Antibody replacements at a helix-and-strand surface of a DUF4258 protein

The antibody Fv studied here covered a patch of the DUF4258 domain-containing protein from Haploplasma axanthum where a short helix ran into a tyrosine-bearing strand and then a loop. The target's N-terminal helix lay alongside, and acidic side chains dotted the surface.

Target sequence: MTLDECIGNIKEYDLIYILRDKNEMVWRKYALLDDDRDEIIRGLSHGDYCYGPELNYDSNKGEVWIFKKYISKYNYEFYIKITMKDDKRKCIVISLH

Starting Fv: VH: EVQLVQSGAEVKKPGESLKISCKGSGYTFTSRFIHWVRQAPGQRLEWMGSIIADGNKIAYNQKFKDRFVFSLDTSVSTAYLQISSLKAEDTAVYYCARMEANYLDYWGQGTTVTVSS VL: DIQMTQSPSSVSASVGDRVTITCSASQGIRNRFNWYQQKPGKAPKLLIYHATKLQSGVPSRFSGSGSGTDFTLTISSLQPEDFATYYCQYLLPFSSTFGGGTKLEIK

Co-folded model of the target and the binder:
């Protein structure tokens, strides 16, 4: 999967958010509702790219993609880690914090 | 095919300014970082920084944030490196390079800059 | 800042030899690591990206290994056209460090 394909899939695939302490703390801090989180993820561009594809360094066997996006209304840079389930057309948001 | 074509060699005197161009073709110019890399005579490659249109991002190596300015003109798919108040130590070859996923897959041919009295 | 320590600084070898060049990062960088070849008067050419992946059009005698902090470029059977300087690189969109280079001379 190329970076162009990754960004295209981010805009098309169903977004699935992992419920993790780090994510939920930031979501509460900035009062991110479902639509706010989707807006952040769907708005990712090439300039937000940090690194990937990176082979699984946790026990999960998928490729991961890392983005960092500063959003001025929050005055905060979000760390975003995703993996794709292409066969199910799902974008798994492992990190949004 | 992807190409990066840089402007020609420059011979300058200390205190002058110059602007190097790097024209990209064969890809969506706005969707990739352009990195600038310097190589003084007989020295290692030295990363200067990067710029991308999508998301309006610029980063400078701390060493180069004073007299060196990156810019883009997306209407002509061209990146620029401007150097002001030239010094003899700015004598080098300057490269632009396109970044894919954290690797520089295409490089310009280099622009030789000579700064002498 | 991440420092990249490349060794040796130069090496002399004969056609057909196996040549190994190493590069060490001052901290873990996973696979955010590339190898380039540069011939005199020319721009660098990408050889290996993501530590181990061979760029299209690069001969299969070139290989990369390592992850984390220690990385190796190997030329399995040196050819006359392999005379060049080789650079390792750590690269992110907003930060990069090149190694000091290794000049490979053919005996």
């Amino acid at each position: 999967m190329t970076l162009d394909e990754c960004i295209g899939n981010i805009k098309e695939y169903d977004l699935i958010y992992i419920l993790r302490d780090k994510n939920e703390m930031v979501w509460r801090k900035y009062a991110l509702l479902d639509d706010d989180r989707d807006e952040i993820i769907r708005g990712l561009s090439h300039g937000d790219y940090c690194y990937g594809p990176e082979l699984n360094y946790d026990s999960n066997k998928g490729e991961v993609w890392i983005f960092k996006k500063y959003i001025s209304k929050y005055n905060y840079e979000f760390y975003i880690k995703i993996t794709m389930k292409d066969d199910k057309r799902k974008c798994i948001v492992i990190s949004l914090h | 095919e992807v190409q990066l074509v840089q402007s020609g060699a420059e011979v300058k005197k200390p205190g002058e300014s110059l602007k190097i161009s790097c024209k990209g073709s064969g890809y969506t110019f706005t969707s990739r970082f352009i990195h600038w890399v310097r190589q003084a005579p007989g020295q290692r490659l030295e990363w200067m920084g990067s710029i991308i249109a999508d998301g309006n991002k610029i980063a400078y190596n701390q060493k180069f944030k004073d007299r060196f300015v990156f810019s883009l003109d997306t209407s002509v798919s061209t990146a620029y490196l401007q150097i002001s108040s030239l010094k003899a130590e700015d004598t080098a070859v300057y490269y632009c390079a396109r970044m894919e996923a954290n690797y520089l897959d295409y490089w310009g041919q280099g622009t030789t800059v000579t700064v002498s009295s | 800042d991440i420092q990249m320590t490349q060794s040796p600084s130069s090496v002399s070898a004969s056609v057909g030899d196996r040549v190994t060049i190493t590069c060490s990062a001052s901290q873990g960088i996973r696979n955010r690591f590339n190898w380039y070849q540069q011939k005199p008067g020319k721009a660098p050419k990408l050889l290996i990206y993501h530590a181990t992946k061979l760029q299209s059009g690069v001969p299969s005698r070139f290989s990369g290994s390592g992850s984390g902090t220690d990385f190796t470029l190997t030329i399995s059977s040196l050819q006359p056209e392999d005379f060049a300087t080789y650079y390792c690189q750590y690269l992110l969109p907003f930060s990069s460090t090149f190694g000091g280079g290794t000049k490979l001379e053919i005996k």

All structures and effects on binding were computed, not measured, and may be mistaken. Binder residues carry the prefix H: (heavy chain) or L: (light chain), and unprefixed residues belong to the target. Numbering is sequential along each chain. Each step made one replacement in the reference, meaning the best design up to that point.

1. L:R30M, in CDR-L1, left predicted affinity about the same. Arginine had formed a salt bridge with E54 and had both hydrogen-bonded to and rested against Y57, whereas methionine only lay against E54. Those polar contacts apparently added little net benefit, and the starting design remained the reference.

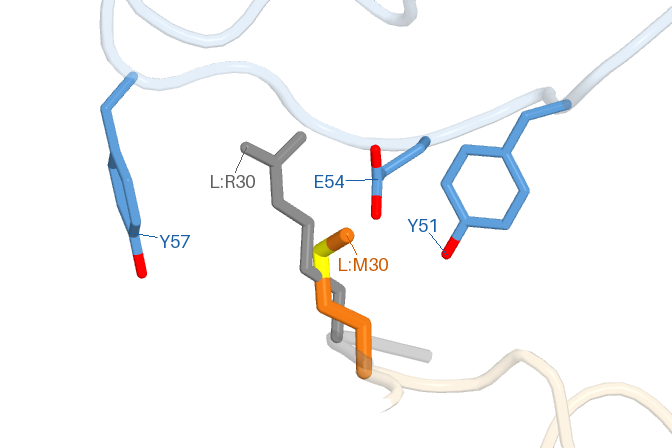
L:R30M is shown with the old side chain in gray, the new one in orange, and target residues Y51, E54 and Y57 in blue. In every panel, a dashed line is a polar contact in that particular model; the description keeps to bonds found in a majority of the models.

2. L:R30N also came out level in the prediction and was not kept. The shorter, neutral asparagine touched E54 without the salt bridge or the Y57 contacts, and H:D54 lost its backbone hydrogen bond to G47. Position L:30 thus seemed to tolerate quite different chemistries.

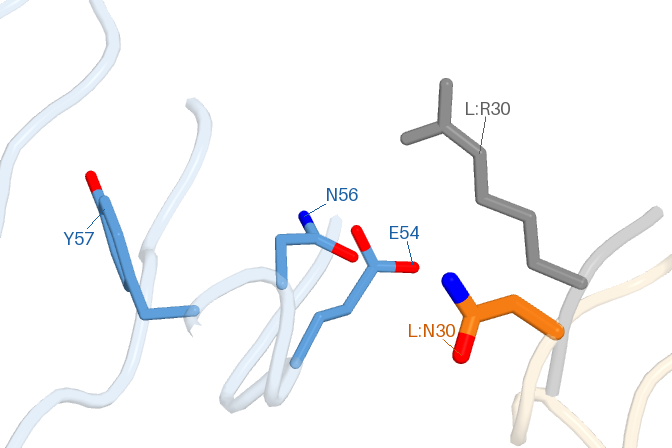
L:R30N is shown beside target residues E54, N56 and Y57.

3. H:N102P, in CDR-H3, made no appreciable difference to the score. Asparagine had contacted Y49 and Y51 and hydrogen-bonded to the C50 backbone, while proline merely grazed Y49 and G52. Neighboring H:A101 settled against Y49, perhaps compensating. The reference kept asparagine.

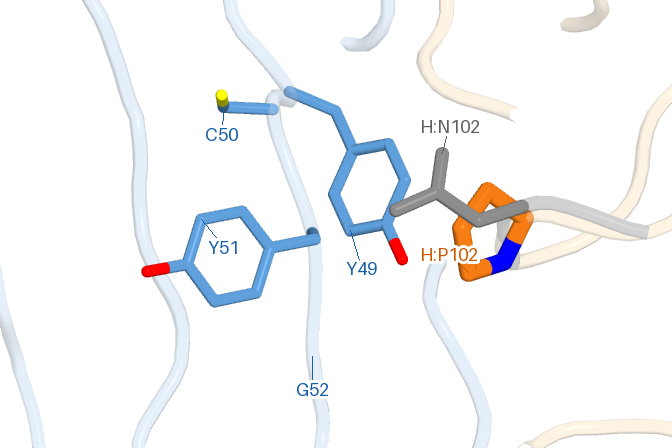
H:N102P appears with target residues Y49, C50, Y51 and G52.

4. L:L92I, in CDR-L3, was computed to be favorable and became the reference. Both isomers lay against Y51 on the target strand, so the contacts alone did not explain the gain. Isoleucine branches closer to the backbone, which may have fitted the space beside the ring better.

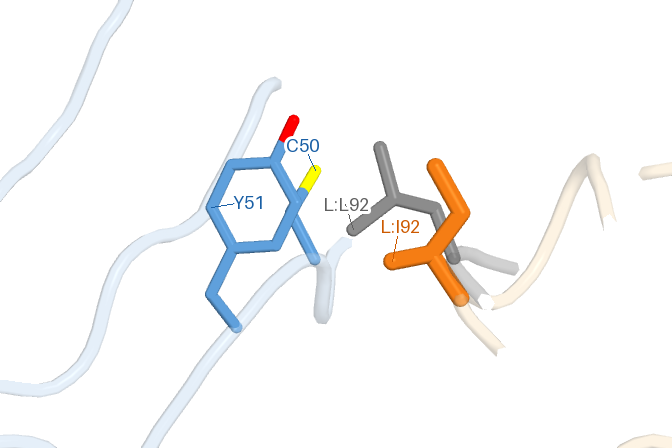
L:L92I is drawn next to target residues C50 and Y51.

5. With H:I52T, in CDR-H2, predicted affinity decreased sharply. Isoleucine had covered H46 and G47 on the short helix, but the variant could not be placed reliably, leaving its contacts unknown. Glycine exposes the helix backbone, and the smaller, more polar threonine may have covered it poorly.

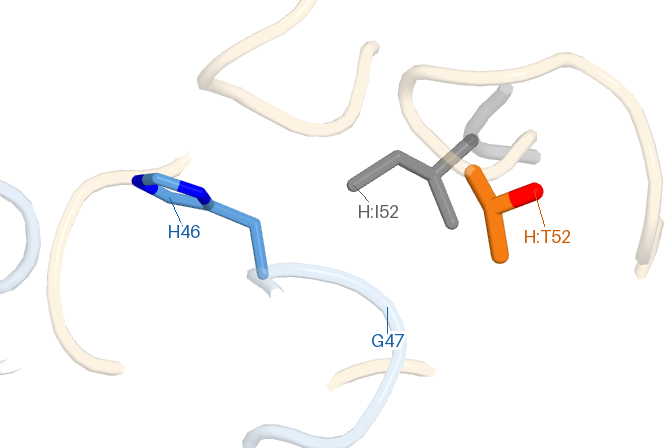
H:I52T is shown with target residues H46 and G47.

6. H:F33Y, in CDR-H1, was neither a better nor a poorer predicted binder and was not retained. Phenylalanine's packing against G47 gave way to a hydrogen bond from tyrosine to that residue's backbone, apparently an even exchange.

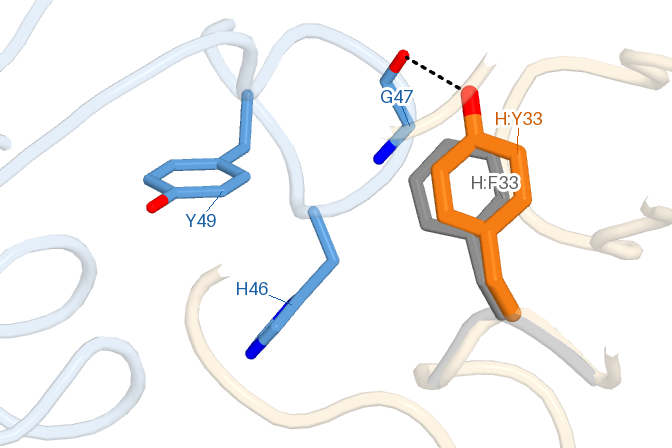
H:F33Y appears beside target residues H46, G47 and Y49.

7. L:R32K, in CDR-L1, came out far behind in the prediction. Like arginine, lysine lay against Y51 and formed a salt bridge with E54. However, L:N31 lost a hydrogen bond to the P53 backbone, and L:H50 lost contact with P53. Charge alone seemed insufficient, and arginine's flat guanidinium group may have helped seat the surrounding loops.

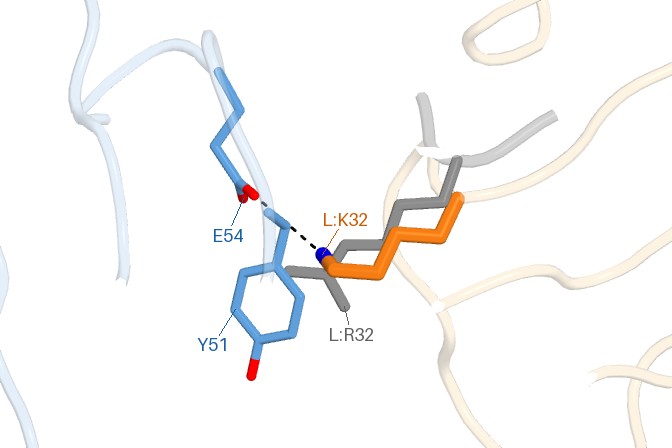
L:R32K is drawn with target residues Y51 and E54.

8. L:I92Y was far inferior by the score. Tyrosine still met Y51, as isoleucine had, while the bond from L:N31 to the P53 backbone disappeared. So modest a change in contacts hardly explained the drop, although the ring may have been too bulky for a site that accepted leucine and isoleucine.

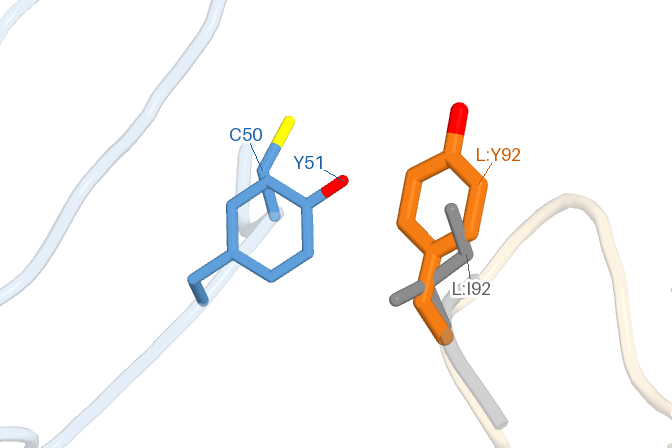
L:I92Y is shown near target residues C50 and Y51.

9. H:A101F, in CDR-H3, gave a much poorer predicted binder. Alanine had made only glancing contact with Y49, G52 and P53, and no trustworthy arrangement emerged for the variant. There may have been no room for a ring, since light contact does not necessarily signal an empty pocket.

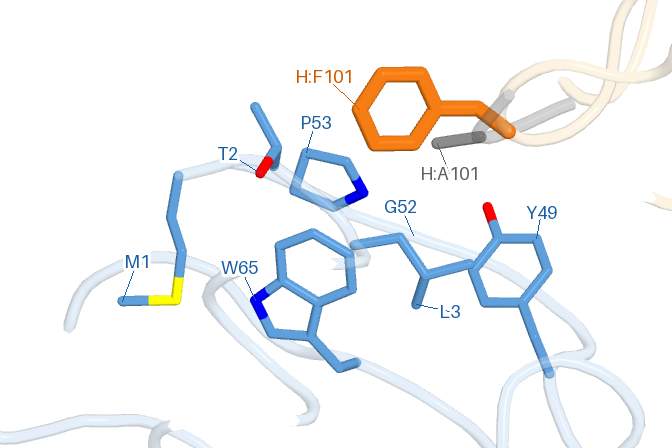
H:A101F appears among target residues including Y49, G52, P53 and W65.

10. L:R32L was computed to be unfavorable. Leucine preserved the Y51 contact but could not pair with the charge of E54. L:N31 and L:H50 let go of P53, and L:I92 left Y51. New contacts from H:N102 and L:R30 to Y51, and from H:D54 to H46, evidently did not make up the difference.

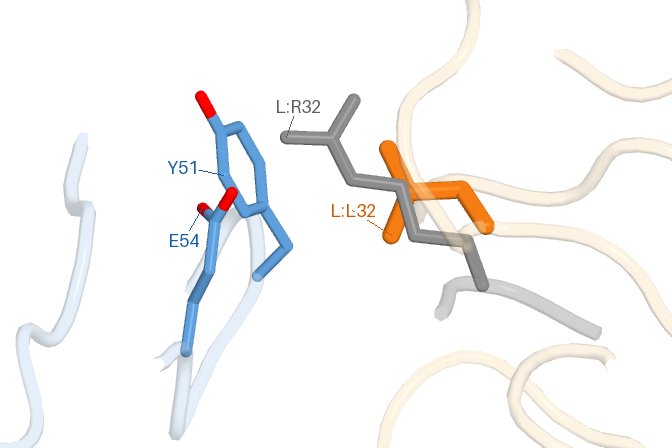
L:R32L is shown alongside target residues Y51 and E54.

11. With H:S31H, in CDR-H1, predicted affinity increased greatly, and this design became the reference. Serine had touched only H46. Histidine kept that contact and also reached D4 on the N-terminal helix, packing against it and forming a hydrogen bond. H:D54 gained contact with S45 and hydrogen bonds to the side chain and backbone of H46. The larger polar ring probably helped by spanning the two helices. The bond from L:N31 to P53 vanished here too, suggesting that its loss alone had not caused the earlier setbacks.

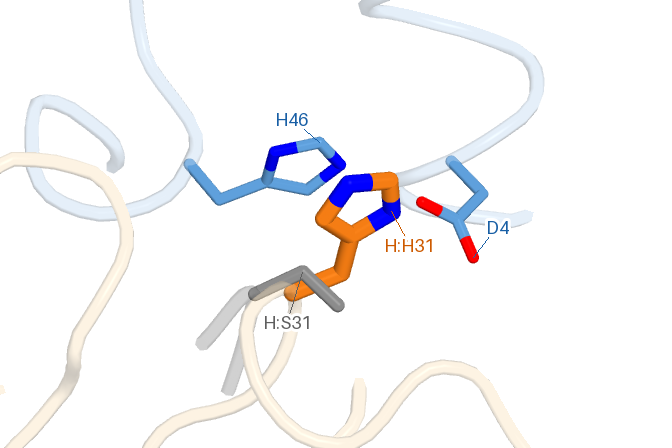
H:S31H is drawn with target residues D4 and H46.

12. H:R32Y, at the adjacent position, came out ahead in the prediction and was carried forward. Arginine had formed a salt bridge with D4, which tyrosine only brushed, while H:A101 gained contact with W65. With H:H31 already engaging D4, the charge may have been dispensable, and the benefit may have come from better packing nearby.

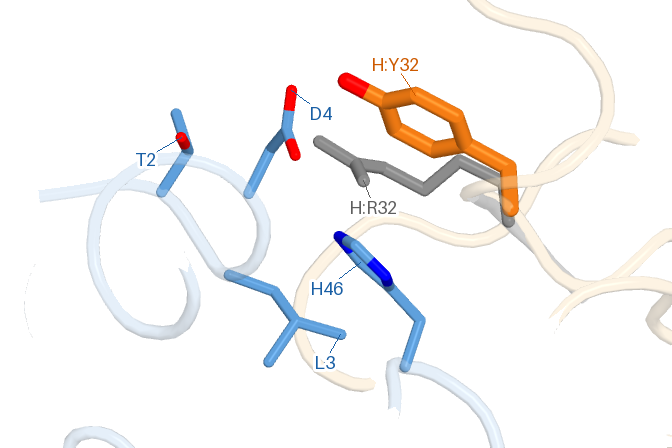
H:R32Y appears near target residues T2, L3, D4 and H46.

13. L:R32F was computed to be strongly unfavorable. Phenylalanine retained the Y51 contact but gave up the E54 salt bridge. Although H:N102 and L:R30 gained contacts with Y51, L:I92 came away from it, H:A101 from W65, and L:H50 from P53. Every replacement of L:R32 had cost that last contact, consistent with arginine organizing its neighbors.

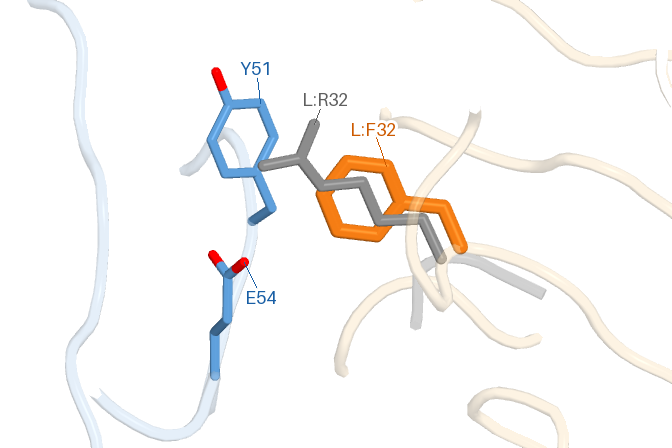
L:R32F is shown beside target residues Y51 and E54.

14. H:N102G made a poorer predicted binder. Asparagine had rested on Y49 and hydrogen-bonded to both Y49 and the C50 backbone, whereas glycine offered only a bond from its own backbone to Y49. H:A101 gained packing with Y49, but H:H31 lost its packing with D4. Because proline had been tolerated in an earlier reference without the C50 bond, glycine's flexibility was a plausible cause.

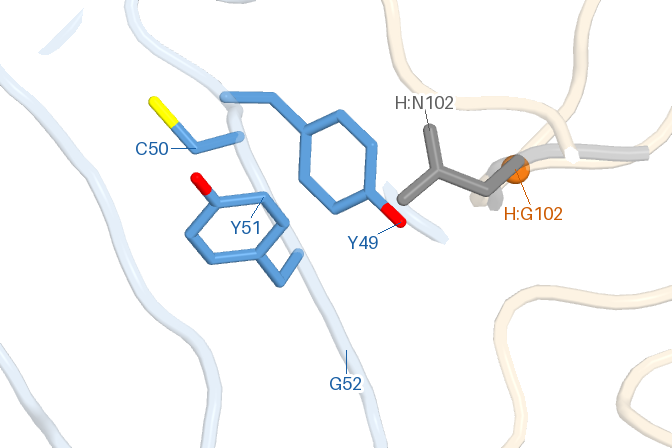
H:N102G is drawn alongside target residues Y49, C50, Y51 and G52.

15. H:I52H was inferior by the score. Histidine covered H46 and G47 as isoleucine had, but H:D54 lost its S45 contact and its bond to the H46 backbone, and H:H31 no longer packed against D4. Together with the threonine result, this suggested a preference for a nonpolar side chain of isoleucine's shape.

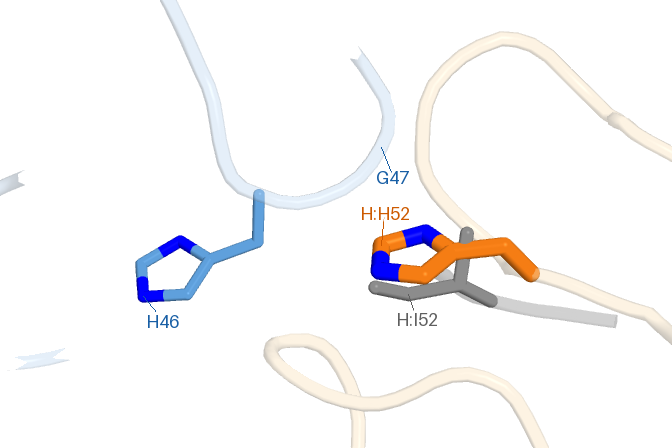
H:I52H appears with target residues H46 and G47.

16. H:G55H, in CDR-H2, came out behind in the prediction. Glycine had scarcely reached S45, while histidine hydrogen-bonded to it. Neighboring H:D54 gained bonds to S45 and the G47 backbone and packed against G47, but lost its S45 packing and its bond to the H46 side chain. H:H31 also lost packing with D4. The added side chain may have disturbed an already well-seated loop.

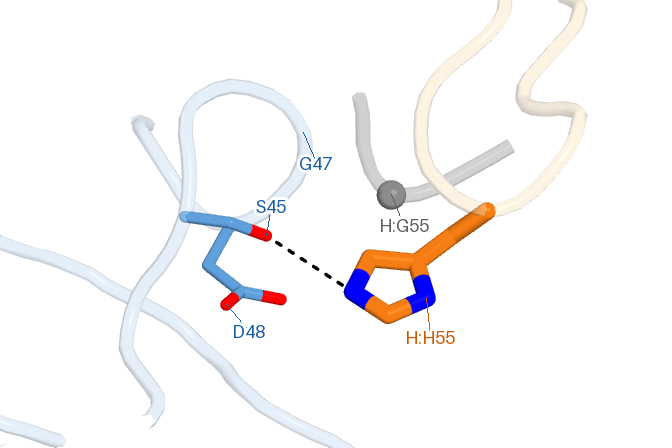
H:G55H is shown near target residues S45, G47 and D48.

17. H:F33Y, repeated in the updated reference, again left predicted affinity essentially unchanged and was not kept. This time tyrosine preserved phenylalanine's G47 packing while adding the bond to its backbone, but H:H31 lost packing with D4. That loss, or the cost of stripping water from the hydroxyl, may have canceled any gain.

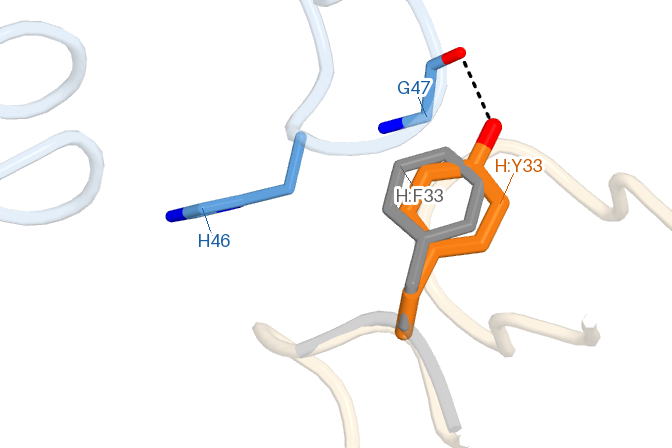
H:F33Y is drawn beside target residues H46 and G47.

The best design overall came from step 12. It carried L:L92I, H:S31H and H:R32Y, had a confidently modelled interface, and was a far better predicted binder than the starting Fv.

Final Fv: VH: EVQLVQSGAEVKKPGESLKISCKGSGYTFTHYFIHWVRQAPGQRLEWMGSIIADGNKIAYNQKFKDRFVFSLDTSVSTAYLQISSLKAEDTAVYYCARMEANYLDYWGQGTTVTVSS VL: DIQMTQSPSSVSASVGDRVTITCSASQGIRNRFNWYQQKPGKAPKLLIYHATKLQSGVPSRFSGSGSGTDFTLTISSLQPEDFATYYCQYLIPFSSTFGGGTKLEIK

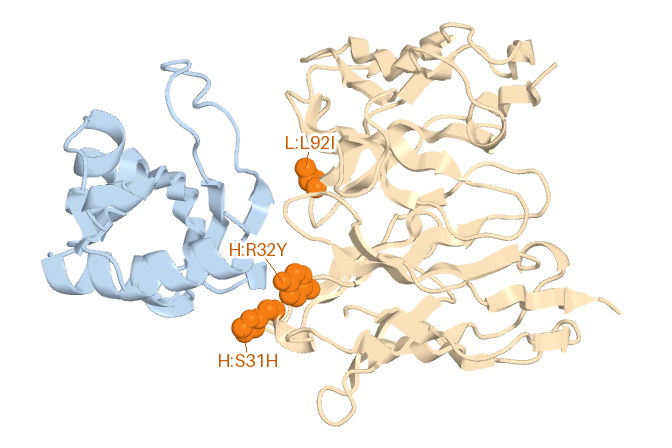
The whole final complex is shown with the target in pale blue, the binder in pale orange, and the side chains from L:L92I, H:S31H and H:R32Y as orange spheres.

At the target's helices, the predictions favored histidine at H:31 spanning D4 and H46, with tyrosine preferred to arginine beside it at H:32. They favored nonpolar isoleucine at H:52 over H46 and G47, and accepted either phenylalanine or tyrosine at H:33. H:D54 supplied hydrogen bonds there and H:K57 a salt bridge to D48, though neither was varied.

Along the strand and loop, the predictions favored compact, branched isoleucine at L:92 against Y51, and specifically arginine at L:32 to meet both Y51 and E54. L:30 was tolerant, and H:102 accepted asparagine or proline. The replacements to avoid, by these predictions, were rings at L:92, H:101 or H:55, polar residues at H:52, glycine at H:102, and substitutes for L:R32, even one that kept its charge.